# Editing a minibinder against the YubB ferredoxin-like domain

The target was a YubB ferredoxin-like domain-containing protein from Gammaproteobacteria.

Target sequence: MDQESIVYGCIKDISPSALESERIRVNREAMLSLPHADEWPFLSQEMFSIPGVSAPFFNYQTEVMHFGASYKAVEYEWDQWIAQFESLLSKMYWVSATVHLETELSGTHTFTWEANGSFHKPGSGNMRVRCEWSHEGSLGI

Starting binder, 89 residues: SSKALRRLHRLLERLAEENPENREAIRAAKISFFGQAISAFIDRGEDGLKNPMIAAEELQERVGELVTEEQREELKAVLSEVIAERAAQ

Predicted starting complex, target first:
């Protein structure tokens, strides 16, 4: 029996000046290209707050697109999950992204992407990810 | 793929049950391997555990002295499967 794993986080971008800016349109289109949850994909449209679709758009200082899903032991296929997430990020405008993976197997991993310079632009180069791992509590019984 | 990793997890839990005086040490080694492996699965030519052979050798060393010789050979075989599956990726 596989254990549950929980994945959540956010993608952040600079504040747009208007609802239908290029940044918002491009990011929305990238997320709308994802499969729907009934296809059981690693990434689905339904797991993301998509501005003007599944969440209202507000003119904030930082644009935040949050997400969350639970899986049956996704940590065993985590390289594939990350590859799909990076494929999504490659099509988007963003400043940073954070993914938390909570597992019963090995605790919590936090993955962080930071843009080089002011922001990432769609199609702009390789991405660098940093991982922090923590595990608390007793081992055994 | 995930098949060898799942087999490794099940084996390590069985070894912990079969060696109860070393249960906590075996489980600690398991947690250390999988925690580091998850971080290292992002294969980017970065630090430390980018090479699954190093993580597997450490696990074999830590657990191998806590189990029987037959169990040690079982562990070695399953770790070889994990390495082979990652290399064939």
């Amino acid at each position: 029996m596989d254990q549950e794993s929980i994945v959540y986080g956010c993608i952040k971008d600079i504040s747009p000046s208007a609802l239908e800016s290029e940044r918002i349109r491009v990011n929305r289109e990238a997320m709308l290209s994802l499969p729907h949850a009934d296809e059981w994909p690693f990434l689905s449209q339904e797991m993301f707050s998509i501005p003007g679709v599944s969440a209202p758009f507000f003119n904030y200082q930082t644009e935040v697109m949050h997400f969350g899903a639970s899986y049956k032991a996704v940590e065993y296929e985590w390289d594939q999950w990350i590859a799909q997430f990076e494929s999504l990020l490659s099509k988007m405008y963003w400043v940073s992204a954070t993914v938390h993976l909570e597992t019963e197997l090995s605790g919590t991993h936090t993955f962080t992407w930071e843009a080089n310079g002011s922001f990432h632009k769609p199609g702009s180069g390789n991405m660098r990810v940093r991982c922090e791992w923590s595990h608390e509590g007793s081992l055994g019984i | 793929s995930s098949k060898a990793l799942r087999r490794l997890h099940r084996l390590l839990e069985r070894l912990a049950e079969e060696n109860p005086e070393n249960r906590e040490a075996i489980r600690a080694a398991k947690i250390s391997f999988f925690g580091q492996a998850i971080s290292a699965f992002i294969d980017r030519g970065e630090d430390g555990l980018k090479n699954p052979m190093i993580a597997a050798e450490e696990l074999q060393e830590r657990v191998g002295e806590l189990v029987t010789e037959e169990q040690r050979e079982e562990l070695k075989a399953v770790l070889s499967e994990v390495i082979a599956e990652r290399a064939a990726q």

All structures and binding effects described here were predicted by computation, not measured in a laboratory.

## 1. A28Q, F34T and E46F

Together, these edits greatly decreased the binder's predicted affinity and were discarded. F34, in helix 2, had packed against target L105, whereas A28 (helix 2) and E46 (helix 3) had no steady contacts. The candidate could not be placed reliably on the target. Losing the aromatic ring may have mattered, but that edit was not tested alone.

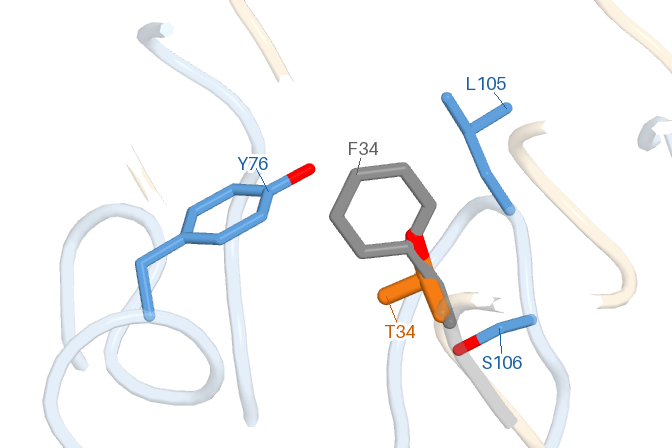
F34T near target Y76, L105 and S106, with the old side chain gray, the new one orange and target residues blue. Dashes in these pictures mark polar contacts in a single prediction; the text counts only contacts that most of the models share.

## 2. E24F

E24F appeared to impair modelled binding severely and was dropped. Binder E24, in helix 2, had only grazed target G140. The phenylalanine variant had no dependable binding mode, which so faint a contact did not explain.

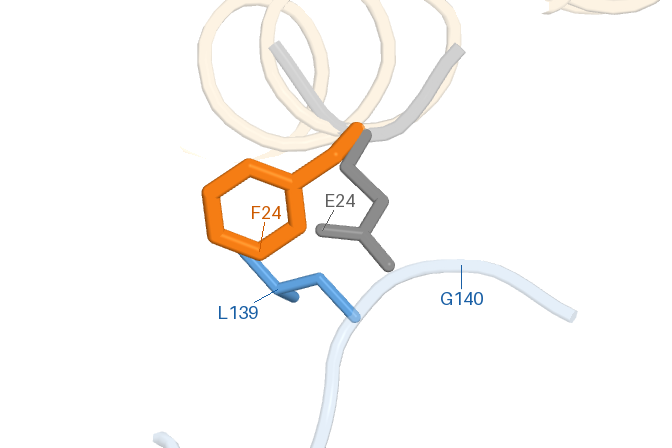
E24F, laid onto the earlier pose, near target L139 and G140.

## 3. S2R, R27K and R44L

Introduced together, these edits gave a much lower predicted affinity and were not kept. Binder loop residues S2 and R44 had respectively packed against target Y76 and E77 and formed a salt bridge with target E86. R27, in helix 2, had no steady partner. Leucine cannot form that bridge, but the candidate's position was uncertain and no single edit could be blamed.

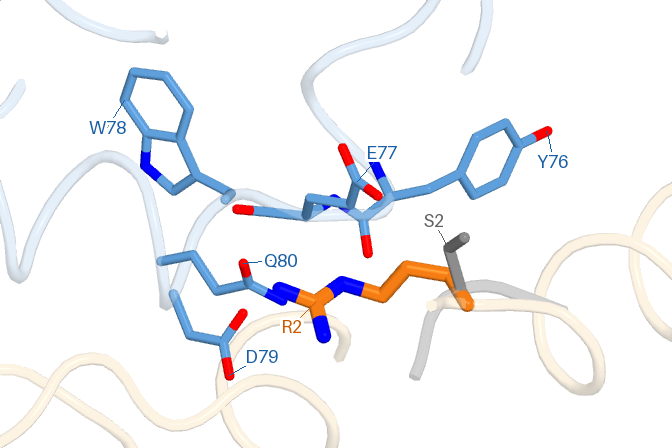
S2R, laid onto the earlier pose, near target Y76, E77 and Q80.

## 4. R27Y

R27Y decreased predicted affinity and was rejected. The candidate lacked a reliable placement, although binder R27 had made no lasting contact from helix 2, so the contacts offered no explanation.

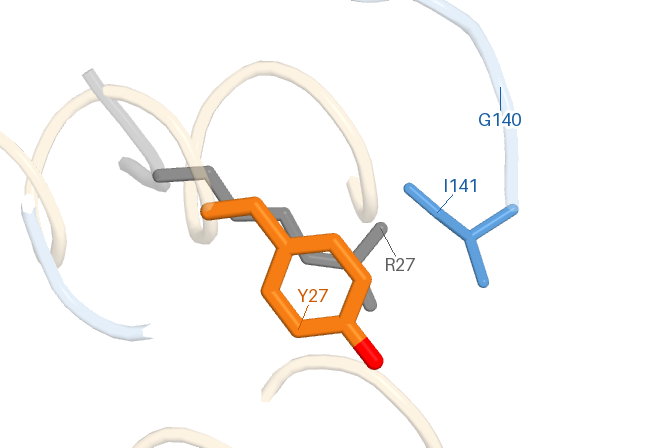
R27Y near target G140 and I141.

## 5. A28I

A28I appeared to weaken computed binding sharply and was discarded. Binder A28 had no steady target contact, and no trustworthy complex emerged with isoleucine. Both replacements tried here were bulkier and might have disturbed helix 2, though this was conjecture.

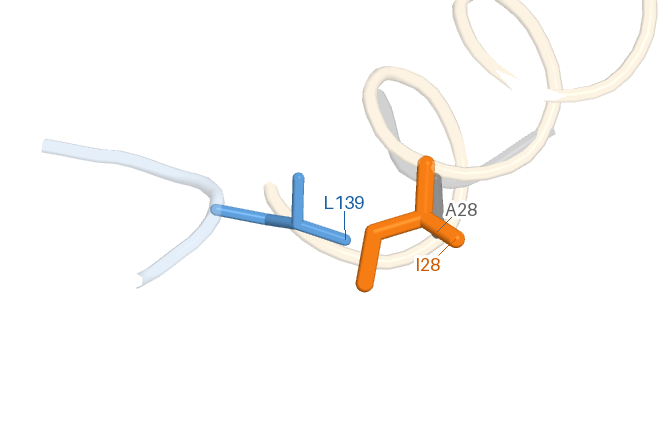
A28I, laid onto the earlier pose, near target L139.

## 6. L5I, R27V and E46Y

This combination badly compromised predicted affinity and was dropped. Of the three binder residues, only L5, in helix 1, had engaged the target steadily, packing against Y76. The candidate's binding mode was unresolved, as was each edit's share of the loss.

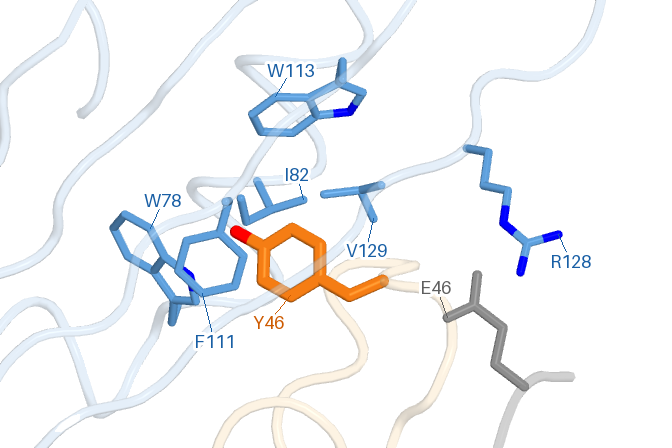
E46Y, laid onto the earlier pose, near target I82, F111, R128 and V129.

## 7. S2M, I31S and G35S

These edits greatly decreased predicted affinity and were not retained. Binder S2 had lain against target Y76 and E77. In helix 2, I31 had packed against target H135, and G35 had brushed target S106, H109 and W133. Serine removed nonpolar surface at 31 and added bulk at 35, but without a reliable complex neither effect could be confirmed.

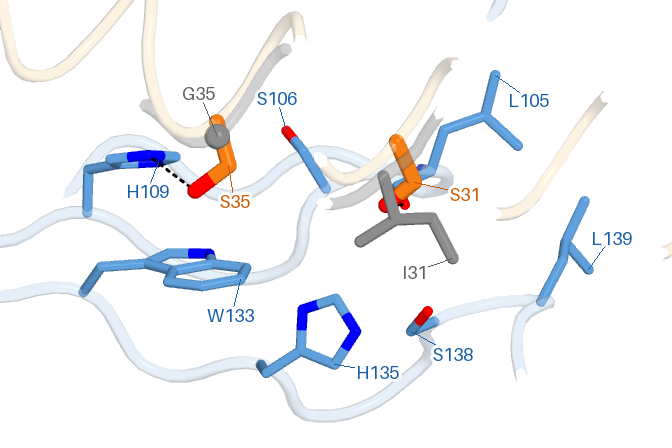
G35S and I31S near target S106, H109, W133 and H135.

## 8. R6H

R6H appeared to impair modelled binding, so the starting binder remained the best design so far. R6, in helix 1, had formed a salt bridge with target D2 and packed against target Y76. The candidate had no clear placement, perhaps because the shorter, mostly uncharged histidine could not replace that bridge.

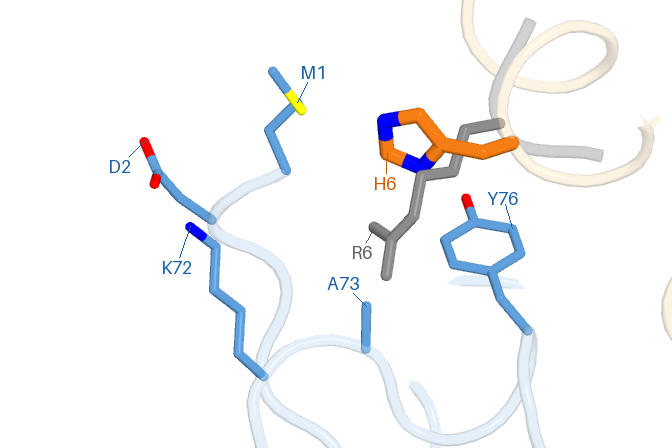
R6H near target D2, A73 and Y76.

## 9. H9N

Introduced into the binder, H9N gave an improved predicted affinity, and the candidate became the best design so far. H9, in helix 1, had hydrogen-bonded to target Y76 and packed against target L105. Asparagine kept the bond but left L105, and binder S2 stopped packing against target E77. A smaller polar group may have suited Y76 better, although no added contact accounted for the gain.

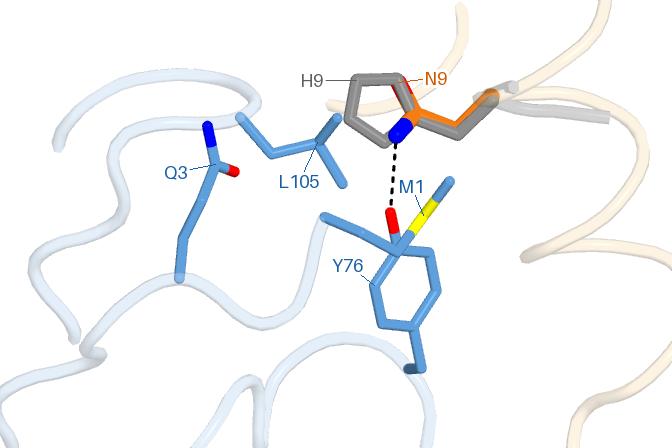
H9N near target Q3, Y76 and L105.

## 10. R6N

Within the binder, R6N greatly decreased predicted affinity and was rejected. As with histidine, no dependable complex was obtained. Both results suggested that helix 1 needed arginine's charge and reach to pair with target D2 while lying against target Y76.

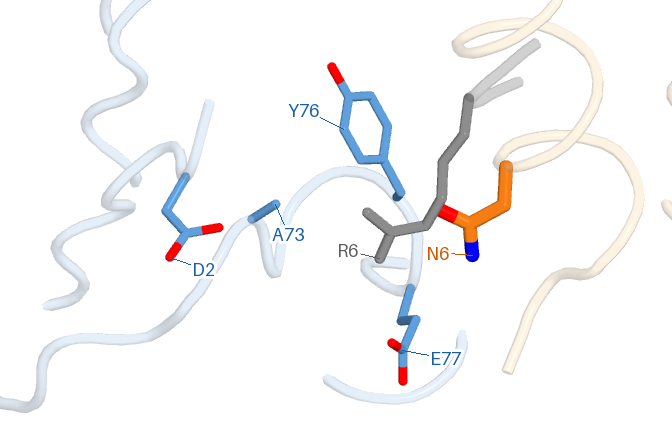
R6N near target D2 and Y76.

## 11. S1N

S1N appeared to have little effect on computed binding and was not adopted. The binder's N-terminal serine had hydrogen-bonded to target E77, whereas asparagine only skimmed target Q80. That bond, at a probably mobile chain end, seemed to contribute little.

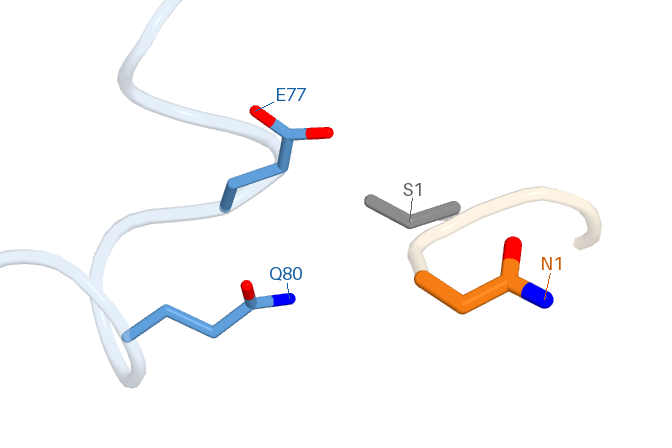
S1N near target E77 and Q80.

## 12. R10K, I38F and R44Q

Introduced together, these edits gave a far poorer predicted affinity and were discarded. Binder R10 (helix 1) had no steady contact, I38 (helix 2) had packed against target E75, W78 and H109, and R44 had paired with target E86. The candidate could not be positioned with confidence. Crowding at 38 or loss of charge at 44 could have been responsible.

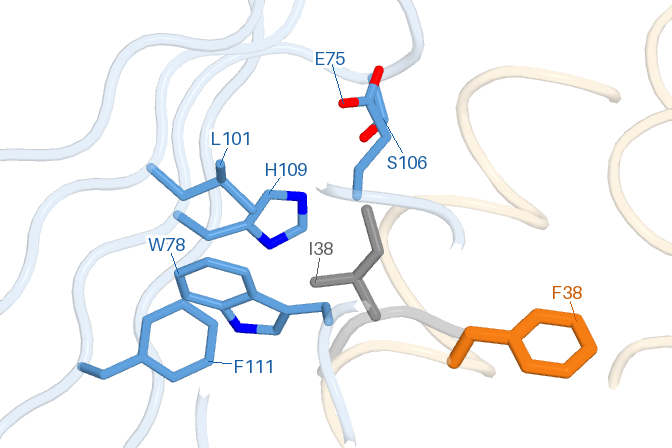
I38F, laid onto the earlier pose, near target E75, W78 and H109.

## 13. L5K, I31K and I42P

These edits increased predicted affinity, and all were carried forward in the best design so far. In helix 1, K5 preserved leucine's packing against target Y76 and added a hydrogen bond to its backbone, as lysine's long stem and charged tip allow. In helix 2, K31 rested against target S106 instead of H135. In the following loop, P42 kept contact with target F111 and V129, left I82, and reached R130 and C131.

Elsewhere, binder S39 gained a hydrogen bond to target H109, binder F41 replaced I38 against target W78, and binder Q89 met target D79. Proline may have reshaped the end of helix 2, but the gain could not be assigned to one edit.

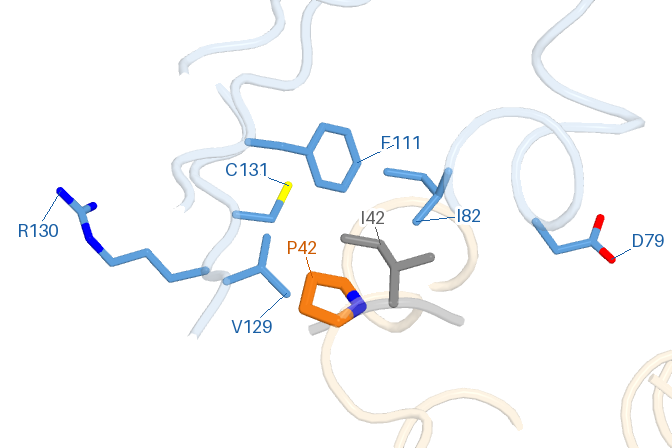
I42P near target I82, F111, V129, R130 and C131.

## 14. G35I

G35I appeared to impair modelled binding and was dropped. Isoleucine packed against target S106, H109 and W133, which glycine had scarcely reached. However, binder K5 lost its bond to the target Y76 backbone, and binder F41 left target W78 and D79. The added bulk may have wedged helix 2 away from the surface.

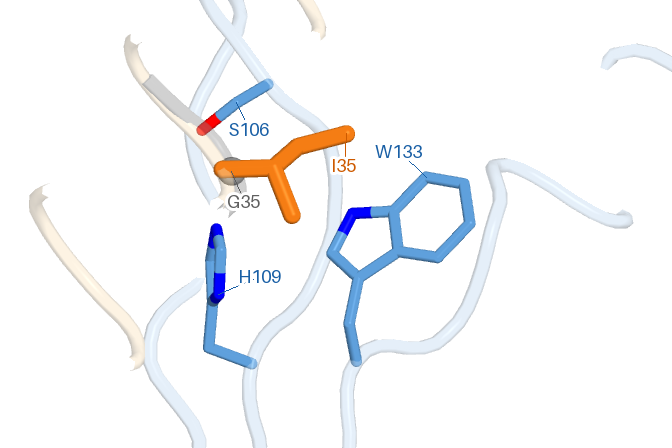
G35I near target S106, H109 and W133.

## 15. G35R

Introduced into the binder, G35R gave a reduced predicted affinity and was not kept. Arginine packed against target H109 and W133, but binder P42 lost target R130 and binder Q89 lost target D79. Like isoleucine, it gained local contacts at the expense of distant ones, suggesting little room at this point of helix 2.

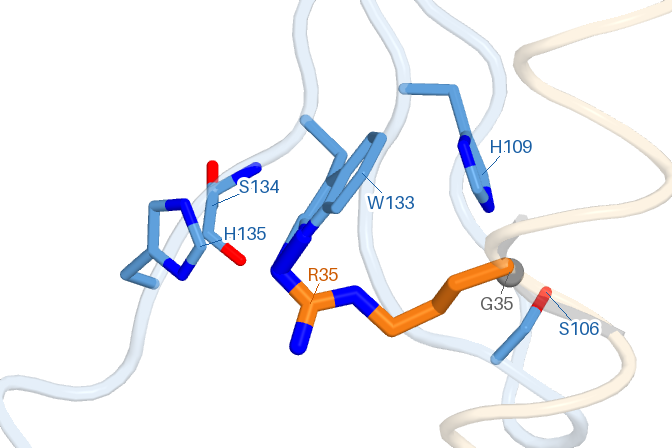
G35R near target H109, W133 and H135.

## 16. K5Y, N9Y and F41R

These edits greatly decreased predicted affinity and were rejected. In helix 1, Y5 still packed against target Y76 but lacked the backbone bond. Y9 traded its hydrogen bond to Y76 for one to target Q3, while packing against Q3, Y76 and L105. In helix 2, R41 touched target D79 but, unlike phenylalanine, not W78. Binder P42 also lost target R130 and C131, and the bridge from binder R44 to target E86 disappeared. The losses suggested a shifted interface without singling out an edit.

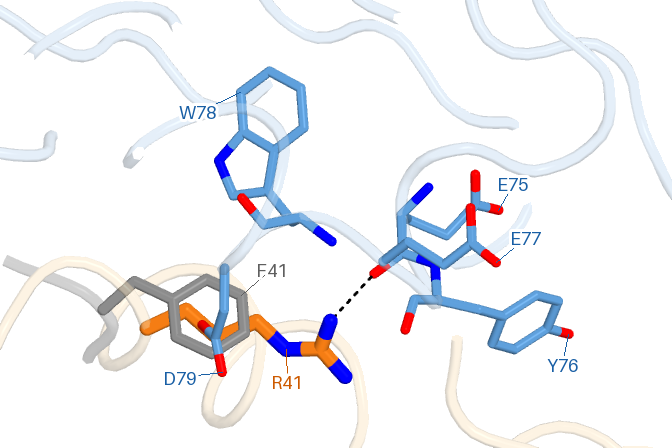
F41R near target W78 and D79.

## 17. F41L

F41L appeared to improve modelled binding and was retained. Late in helix 2, leucine packed against target W78 and D79 as phenylalanine had, while binder P42 lost contact with target R130. The smaller nonpolar side chain may have fitted more easily, though the contacts alone did not explain the gain.

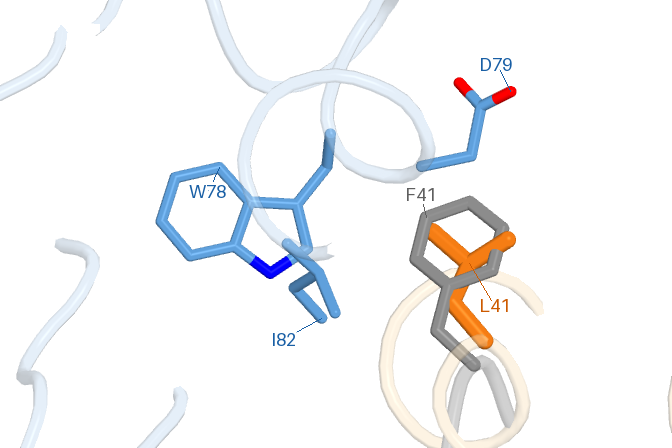
F41L near target W78, D79 and I82.

## Final design and what the predictions favored

The best design overall carried L5K, H9N, I31K, F41L and I42P. It was predicted to bind far better than the starting binder, through a confidently modelled interface.

Final sequence: SSKAKRRLNRLLERLAEENPENREAIRAAKKSFFGQAISALPDRGEDGLKNPMIAAEELQERVGELVTEEQREELKAVLSEVIAERAAQ

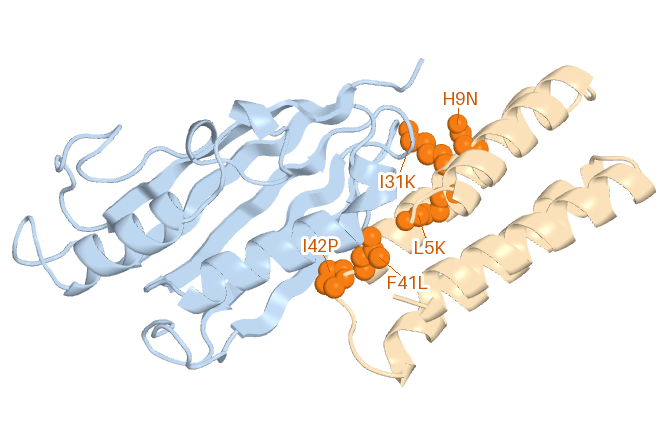
The final complex, with the target pale blue, the binder pale orange and side chains that differ from the start as orange spheres.

The predictions favored surrounding target Y76 with binder S2, K5, R6, N9 and F34. Long, basic side chains suited positions 5 and 6, bonding to the target's Y76 backbone and D2 respectively, and a small polar one suited position 9.

Along helix 2 and the next loop, they favored nonpolar packing: binder F34 on target L105, I38 on H109, L41 on W78 and D79, and P42 on F111 and V129. Polar links completed the interface, from binder K31 to target E136, S39 to H109, R44 to E86 and Q89 to D79. Among these binder positions, only 41 was tested alone, so the other preferences were less certain.

The predictions argued against replacing binder R6 with shorter, neutral residues or enlarging G35. They also disfavored bulky hydrophobic or aromatic replacements at binder positions 24, 27 and 28, even though the original residues had little or no contact with the target.